# A minibinder against an MJ1316 domain

The starting design is a 90-residue helical minibinder set against the MJ1316 RNA cyclic group end recognition domain-containing protein from the TACK group.

Target sequence: MKKAKVGSLVKNNTIAGILNKIKWSGEDLRSYAIVVVDRVSPTGIKEIPLSNNIAIKKDRLVVNEKVVIPIHRVVAVKKDGEVIWSRKTV

Starting design: SKKRRERYFNFLVPLLKKVVDKFQDGESKEDTEKKMVKDTRKIGVSKSKAERVVELMQQFIIENAGTEEEYVSEKKTLKLLSKAIDILAN

Co-folded model of the target and the binder:
Amino acid sequence: MKKAKVGSLVKNNTIAGILNKIKWSGEDLRSYAIVVVDRVSPTGIKEIPLSNNIAIKKDRLVVNEKVVIPIHRVVAVKKDGEVIWSRKTV
Amino acid sequence: SKKRRERYFNFLVPLLKKVVDKFQDGESKEDTEKKMVKDTRKIGVSKSKAERVVELMQQFIIENAGTEEEYVSEKKTLKLLSKAIDILAN
């Protein structure tokens, strides 16, 4: 029995983990939005509704199989307009 | 028996790694379940037992995903594996 290696079987990825957890939980994805840095928008940020058309990888989001957003640009996750997670940058 | 439970443990460790990898790669819960139930049935267990084991692993991942800790504790993981062995053995 390899007890020492068992503790490393389930590695957490905070952002990808939160988002994939929401998708796996069977919750209504329309309740959730991802807030990303977007330098071309008037506010410098963009809210992207969560949907099955967003693939969540450990290093990036892929929107509609076209637009790639590096995961470090995610600054918050909202549920029903309320921030449930935000990046610790300060 | 002790030998039979050890064989199940040695099978279940790599199975859990695969389920975790698919979760982190953003594969859907349904696609993951289908593939992993098929893999589990290869050791000769019933569809019902394979489904129960895979669902147990998926719930474990959902419950523990998105935390600040880099890994889920060995104690929690061993408890999960013990429960999975009980399903397969009974």

The binder's helices 1 and 4 lie against the target's loop from Val6 to Val10. Binder helices 1, 2 and 3 surround the target's helical Trp24, and the binder's loop before helix 4 hydrogen-bonds to target Val10, Asn12 and Thr14. All structures and binding outcomes here are computed predictions, not measurements.

Each candidate is built on the best design so far, called the parent. Changes always refer to binder positions.

## Helix 1 and its neighbors

V20N+Q24M alters two helix 1 residues: Val20, which rests on target Val10, and Gln24, which hydrogen-bonds to the target's Lys11 backbone. This form is predicted to grip the target about as tightly as the parent, which stays. Binder Asn20 keeps Val10 and bonds to the target's Leu9 backbone, while Met24 lies against target Thr14, Gly17 and Lys58. A gain and a loss may be cancelling.

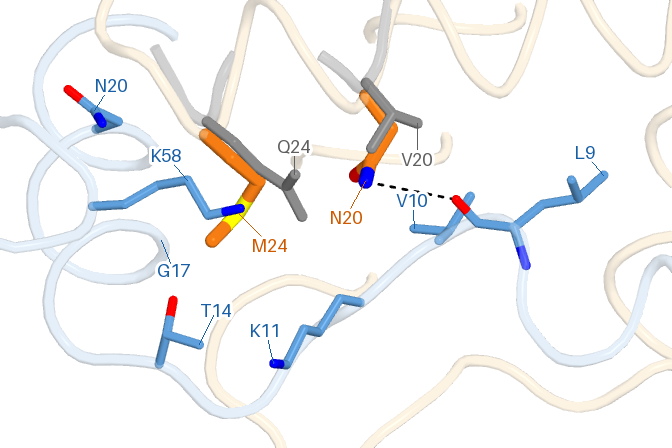
V20N+Q24M near target Leu9, Val10, Lys11 and Lys58, with old side chains gray, new ones orange and target residues blue. The close-ups each come from a single predicted structure, whose polar contacts are dashed; some don't hold up in repeat predictions, and the text doesn't count them.

F23Q replaces a helix 1 ring that touches target Gly17, Asn20, Lys21 and Trp24. It looks like a step backward in predicted binding. Gln23 bonds to the Gly17 backbone but no longer packs against Asn20 or Lys21. A flexible amide probably covers this helix face less well than a broad ring.

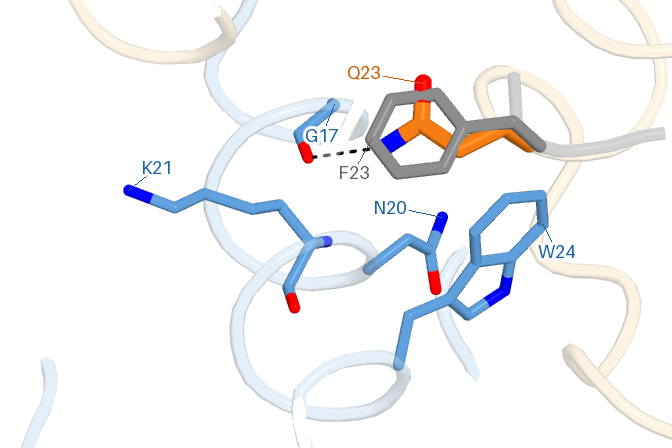
F23Q beside target Gly17, Asn20, Lys21 and Trp24.

L16A+E69F changes Leu16, which contacts target Leu9 and Val10, and loop residue Glu69, whose backbone bonds to target Asn12. Compared with the parent, it is predicted to reduce affinity. Ala16 reaches only Leu9, and Phe69 makes no lasting contact. Either lost hydrophobic packing or a disturbed loop could be responsible.

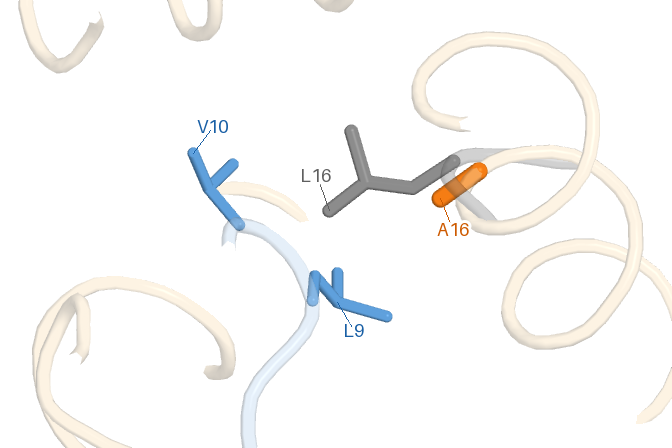
L16A beside target Leu9 and Val10.

F23A+Y71L removes both the Phe23 ring and the loop's Tyr71 ring, which lies on target Ser8 and Lys11. The thing to know is that the predicted interaction weakens sharply. No reliable binding arrangement emerges. Losing two broad packing surfaces is a plausible cause, though their shares cannot be separated.

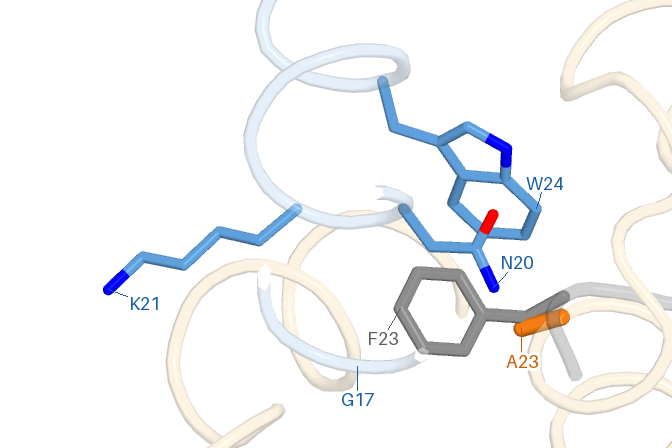
F23A with target Gly17, Asn20, Lys21 and Trp24.

## Helix 4 and the flanks of the target's Trp24

D25I+E74Y changes Asp25, which ends helix 1 with a backbone bond to target Lys57, and Glu74, which sits in helix 4 against target Val6 and Gly7. Predicted affinity stands far below the parent's. Ile25 only grazes target Ile56, and Tyr74 trades Gly7 for target Lys3. Removing two acidic groups near a lysine-rich surface may contribute.

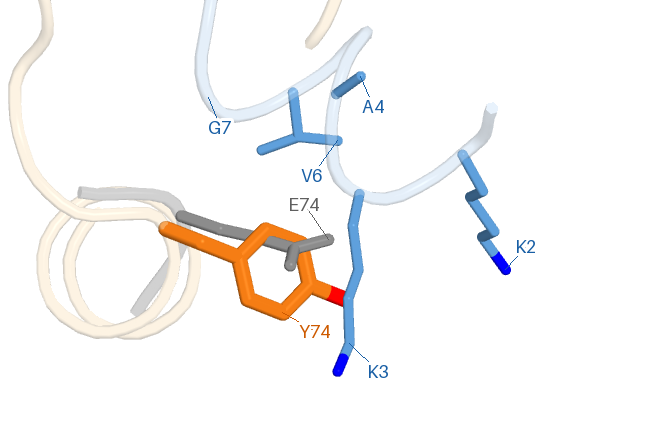
E74Y beside the target's Lys2, Lys3, Ala4, Val6 and Gly7.

V13I+T77V changes Val13 in helix 1, against target Leu9, and Thr77 in helix 4, against target Val6. This form is predicted to hold the target more tightly and becomes the parent. Both residues keep their partners, and binder Glu68 gains a hydrogen bond to target Trp85. An extra carbon at 13 and a methyl replacing a hydroxyl at 77 plausibly suit these nonpolar partners, but neither is tested alone.

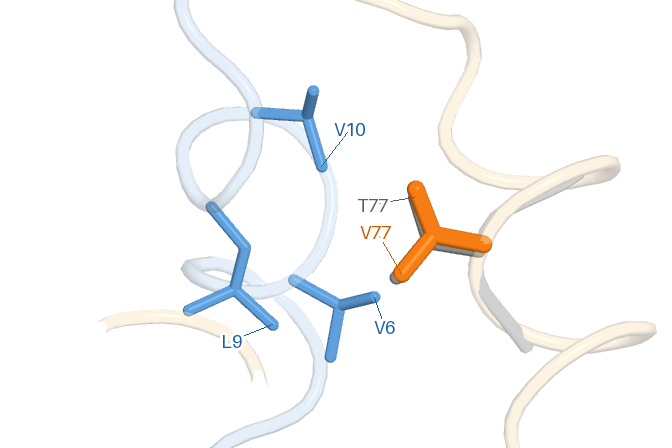
T77V with target Val6, Leu9 and Val10.

S28G+I62A trims Ser28, a loop residue that brushes target Trp24, and Ile62, which presses on the same ring from helix 3. Honestly, the prediction looks like a long step backward. The complex has no dependable modelled arrangement. Alanine may leave the tryptophan poorly enclosed, and glycine may loosen the adjoining loop.

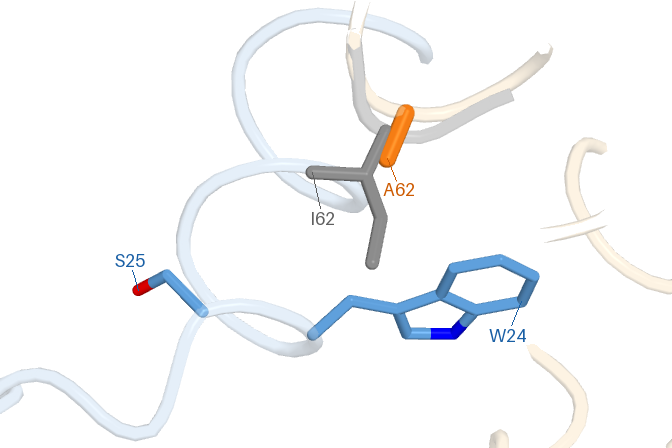
I62A beside target Trp24 and Ser25.

V20N+E74K revisits Val20, on target Val10, and Glu74, on target Val6 and Gly7. Compared with the parent, it is predicted to enhance affinity, so both changes carry forward. Binder Asn20 keeps Val10 and bonds to the target's Lys11 backbone, and binder Gln24 adds a bond to the target's Asn13 backbone. Lys74 touches target Lys3 and Val6. The added backbone bonds are a likely source of the gain.

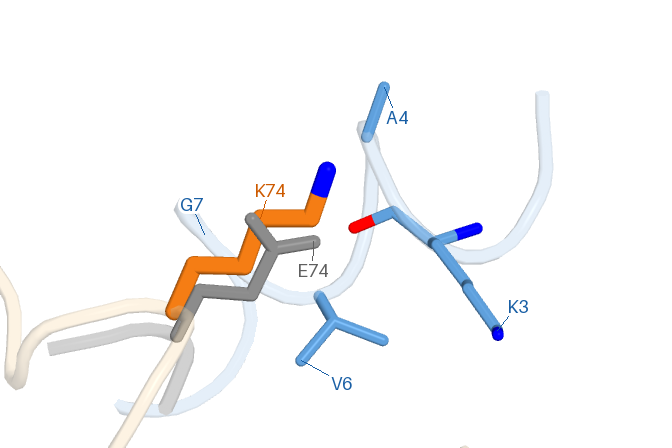
E74K with target Lys3, Ala4, Val6 and Gly7.

## The polar center and its surroundings

E68S shortens the loop glutamate that hydrogen-bonds to target Trp85. The predicted interaction is much weaker. Ser68 merely skims target Asn13, and the bonds from binder Asn20 and Gln24 to the target's Lys11 and Asn13 backbones, respectively, disappear. Glutamate's reach and charge seem to help position the wider interface.

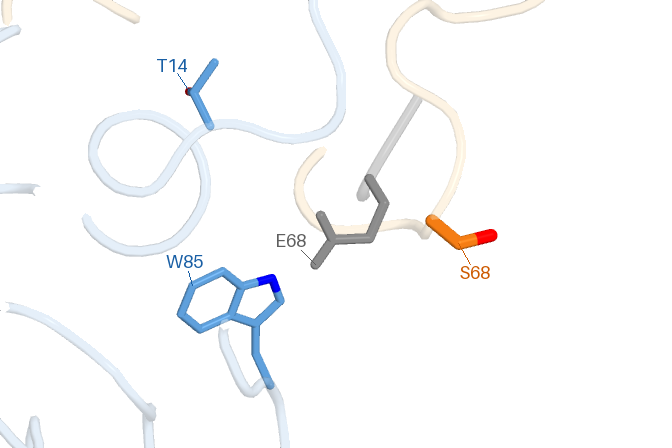
E68S with target Thr14 and Trp85.

N20Y+K29F puts rings in place of binder Asn20, which contacts target Val10 and Lys11, and helix 2's Lys29, which lies along target Trp24. Expected affinity falls far below the parent's. Tyr20 keeps the Lys11 backbone bond and Phe29 still meets Trp24, but binder Leu16 loses target Leu9 and Gln24 loses its Asn13 backbone bond. The extra bulk may displace neighbors.

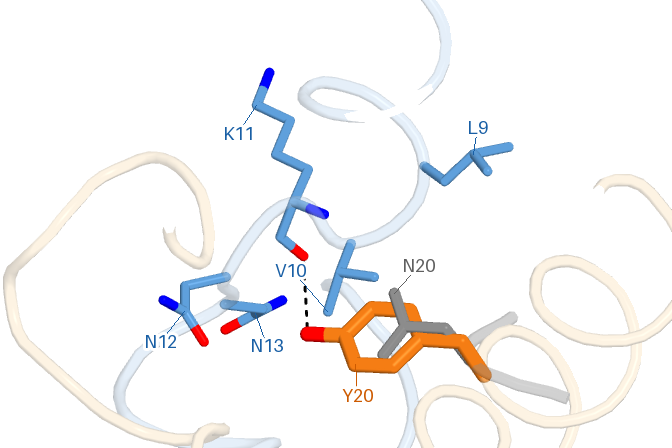
N20Y beside the target's Leu9 through Asn13.

K74E restores glutamate where Lys74 touches target Lys3 and Val6. This form is predicted to grip more tightly and becomes the parent. Glu74 returns to target Val6 and Gly7. An acid probably suits the target's lysine-rich N-terminus better, although no salt bridge appears. The result also points to V20N as the useful half of V20N+E74K.

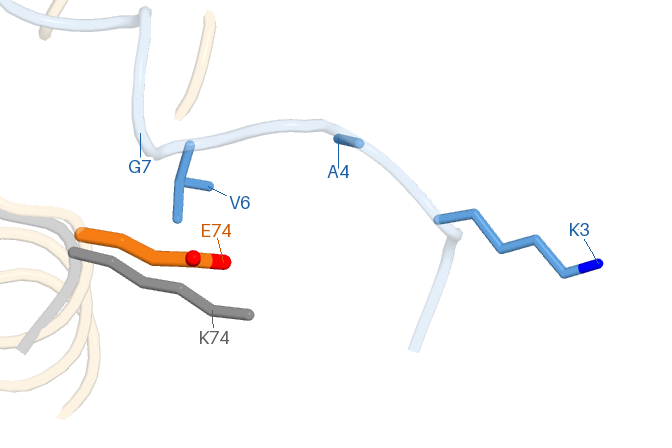
K74E with target Lys3, Ala4, Val6 and Gly7.

Q24M+E27S changes Gln24, now hydrogen-bonded to target Lys11, Asn13 and Lys58, and loop residue Glu27, whose backbone bonds to target Trp24. Predicted binding looks like a major setback. Ser27 keeps its bond, but Met24 only packs against Asn13, and binder Asn20, Asp25 and Gly26 each lose a bond. Met24 was tolerated earlier, so it may cost more in this richer network, or the loss of Glu27 may matter.

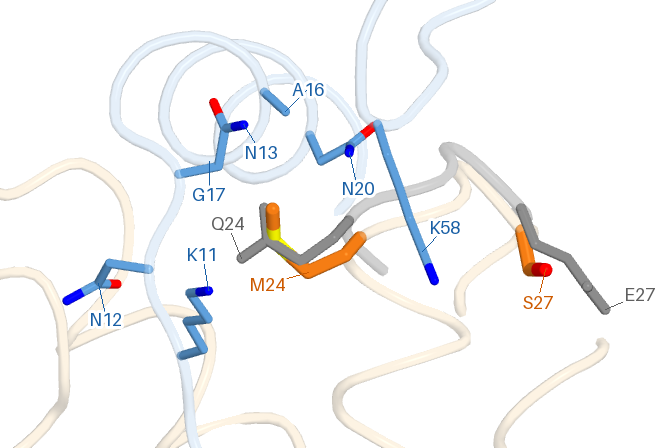
Q24M+E27S with target Lys11, Asn12, Asn13 and Lys58 among the residues drawn.

N64G+A65Y changes Asn64, which ends helix 3 without a stable target contact, and Ala65, which sits against target Gly17 and Lys21. It is predicted to reduce affinity greatly. Gly64 bonds to target Asn12, and Tyr65 touches a wide area, including target Lys11, Thr14 and Ile18. However, binder Asn20 and Gln24 lose hydrogen bonds, suggesting that the ring intrudes on their space. Glycine may also destabilize the helix end.

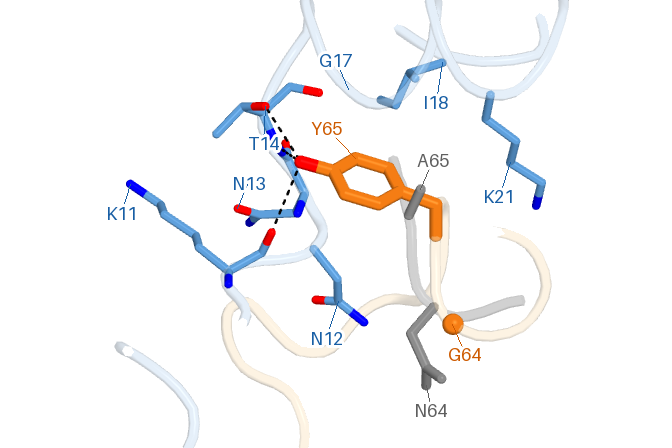
N64G+A65Y with target Lys11 through Thr14, Gly17, Ile18 and Lys21.

T67L replaces a loop threonine that bonds to target Asn12 through its side chain, and to Asn12 and Thr14 through its backbone. The thing to know here is that the modelled interaction weakens greatly. Leu67 hardly reaches either partner, and binder Asn20 and Gln24 again lose bonds. Leucine has no hydroxyl to offer, which probably unseats the loop.

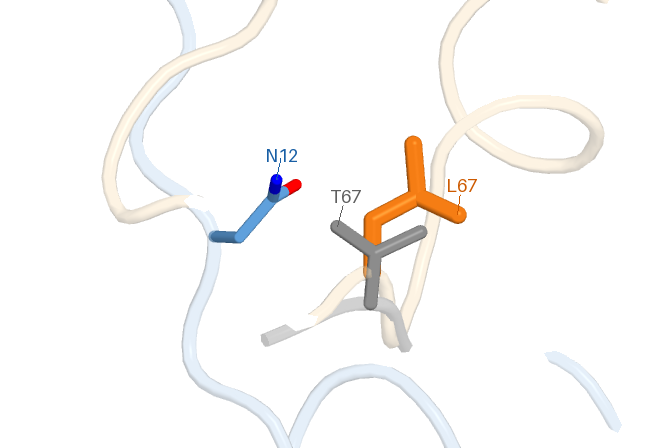
T67L beside target Asn12.

## The patch around the target's Leu9

L16F enlarges the helix 1 leucine that spans target Leu9 and Val10. Predicted affinity stands below the parent's. Phe16 keeps only Val10, and binder Asn20 loses its contacts with Val10 and the Lys11 backbone. Since alanine also reached just one partner, leucine's size and shape appear to matter more than hydrophobic bulk.

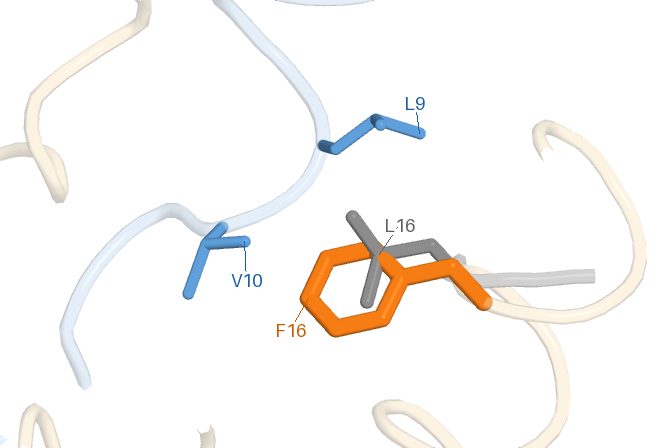
L16F beside target Leu9 and Val10.

I13F+E68R changes Ile13, on target Leu9, and Glu68, bonded to target Trp85. This form is predicted to grip far less tightly. Phe13 adds target Val6, but binder Leu16 loses Leu9. Arg68 lies on Trp85 and bonds to the target's Ser86 backbone, yet brings its positive charge close to target Lys88. Repulsion and crowding are both plausible, and the serine result also suggests a preference for glutamate at 68.

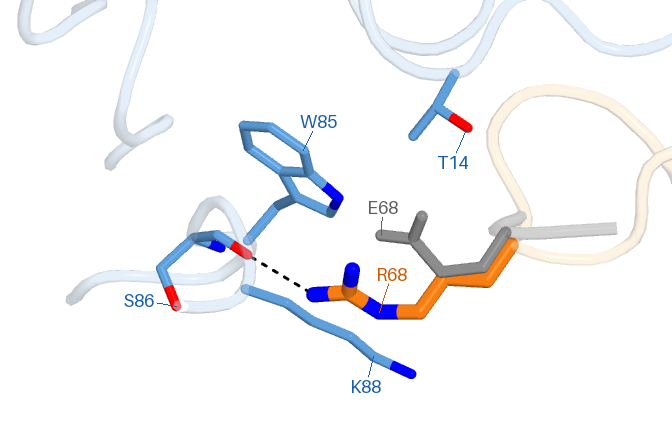
E68R with target Thr14, Trp85, Ser86 and Lys88.

## What the target wants

The best design carries V13I+V20N+T77V, with Glu74 as at the start. Its predicted binding is far better than the starting design's, and its interface is modelled with confidence.

Final design: SKKRRERYFNFLIPLLKKVNDKFQDGESKEDTEKKMVKDTRKIGVSKSKAERVVELMQQFIIENAGTEEEYVSEKKVLKLLSKAIDILAN

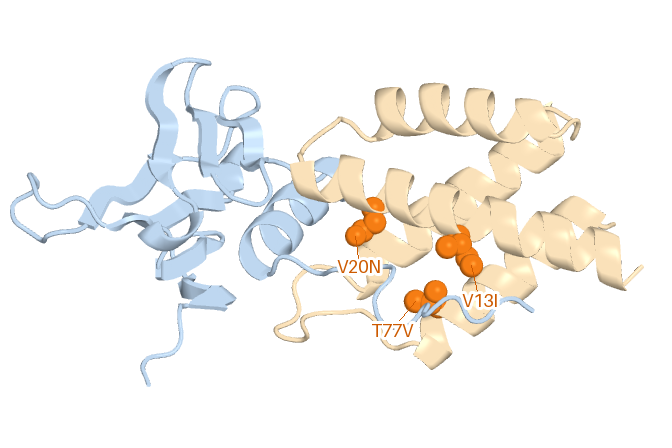
The final complex, with the target pale blue, the binder pale orange and side chains that differ from the start as orange spheres.

Against the target's Val6, Leu9 and Val10, the predictions favor moderate aliphatic side chains: binder Ile13, Leu16 and Val77, with the first and last supported only as a pair. Around target Trp24, they favor keeping binder Phe23 as a broad ring and, on less direct evidence, Ile62 as its branched neighbor.

Along the target's Lys11 to Thr14, they favor polar side chains that can hydrogen-bond, namely binder Asn20, Gln24 and Thr67, with a small residue probably best at 65. They also favor glutamate at binder positions 68 and 74, facing target Trp85 and the N-terminal loop.

The predictions argue against positive charge at those two positions, against trimming the packing around Trp24, and against new aromatic bulk at binder positions 13, 16, 20 and 65, though only 16 is tested alone. Extra contacts repeatedly fail to raise predicted affinity when the hydrogen bonds of binder Asn20 or Gln24 are lost in exchange.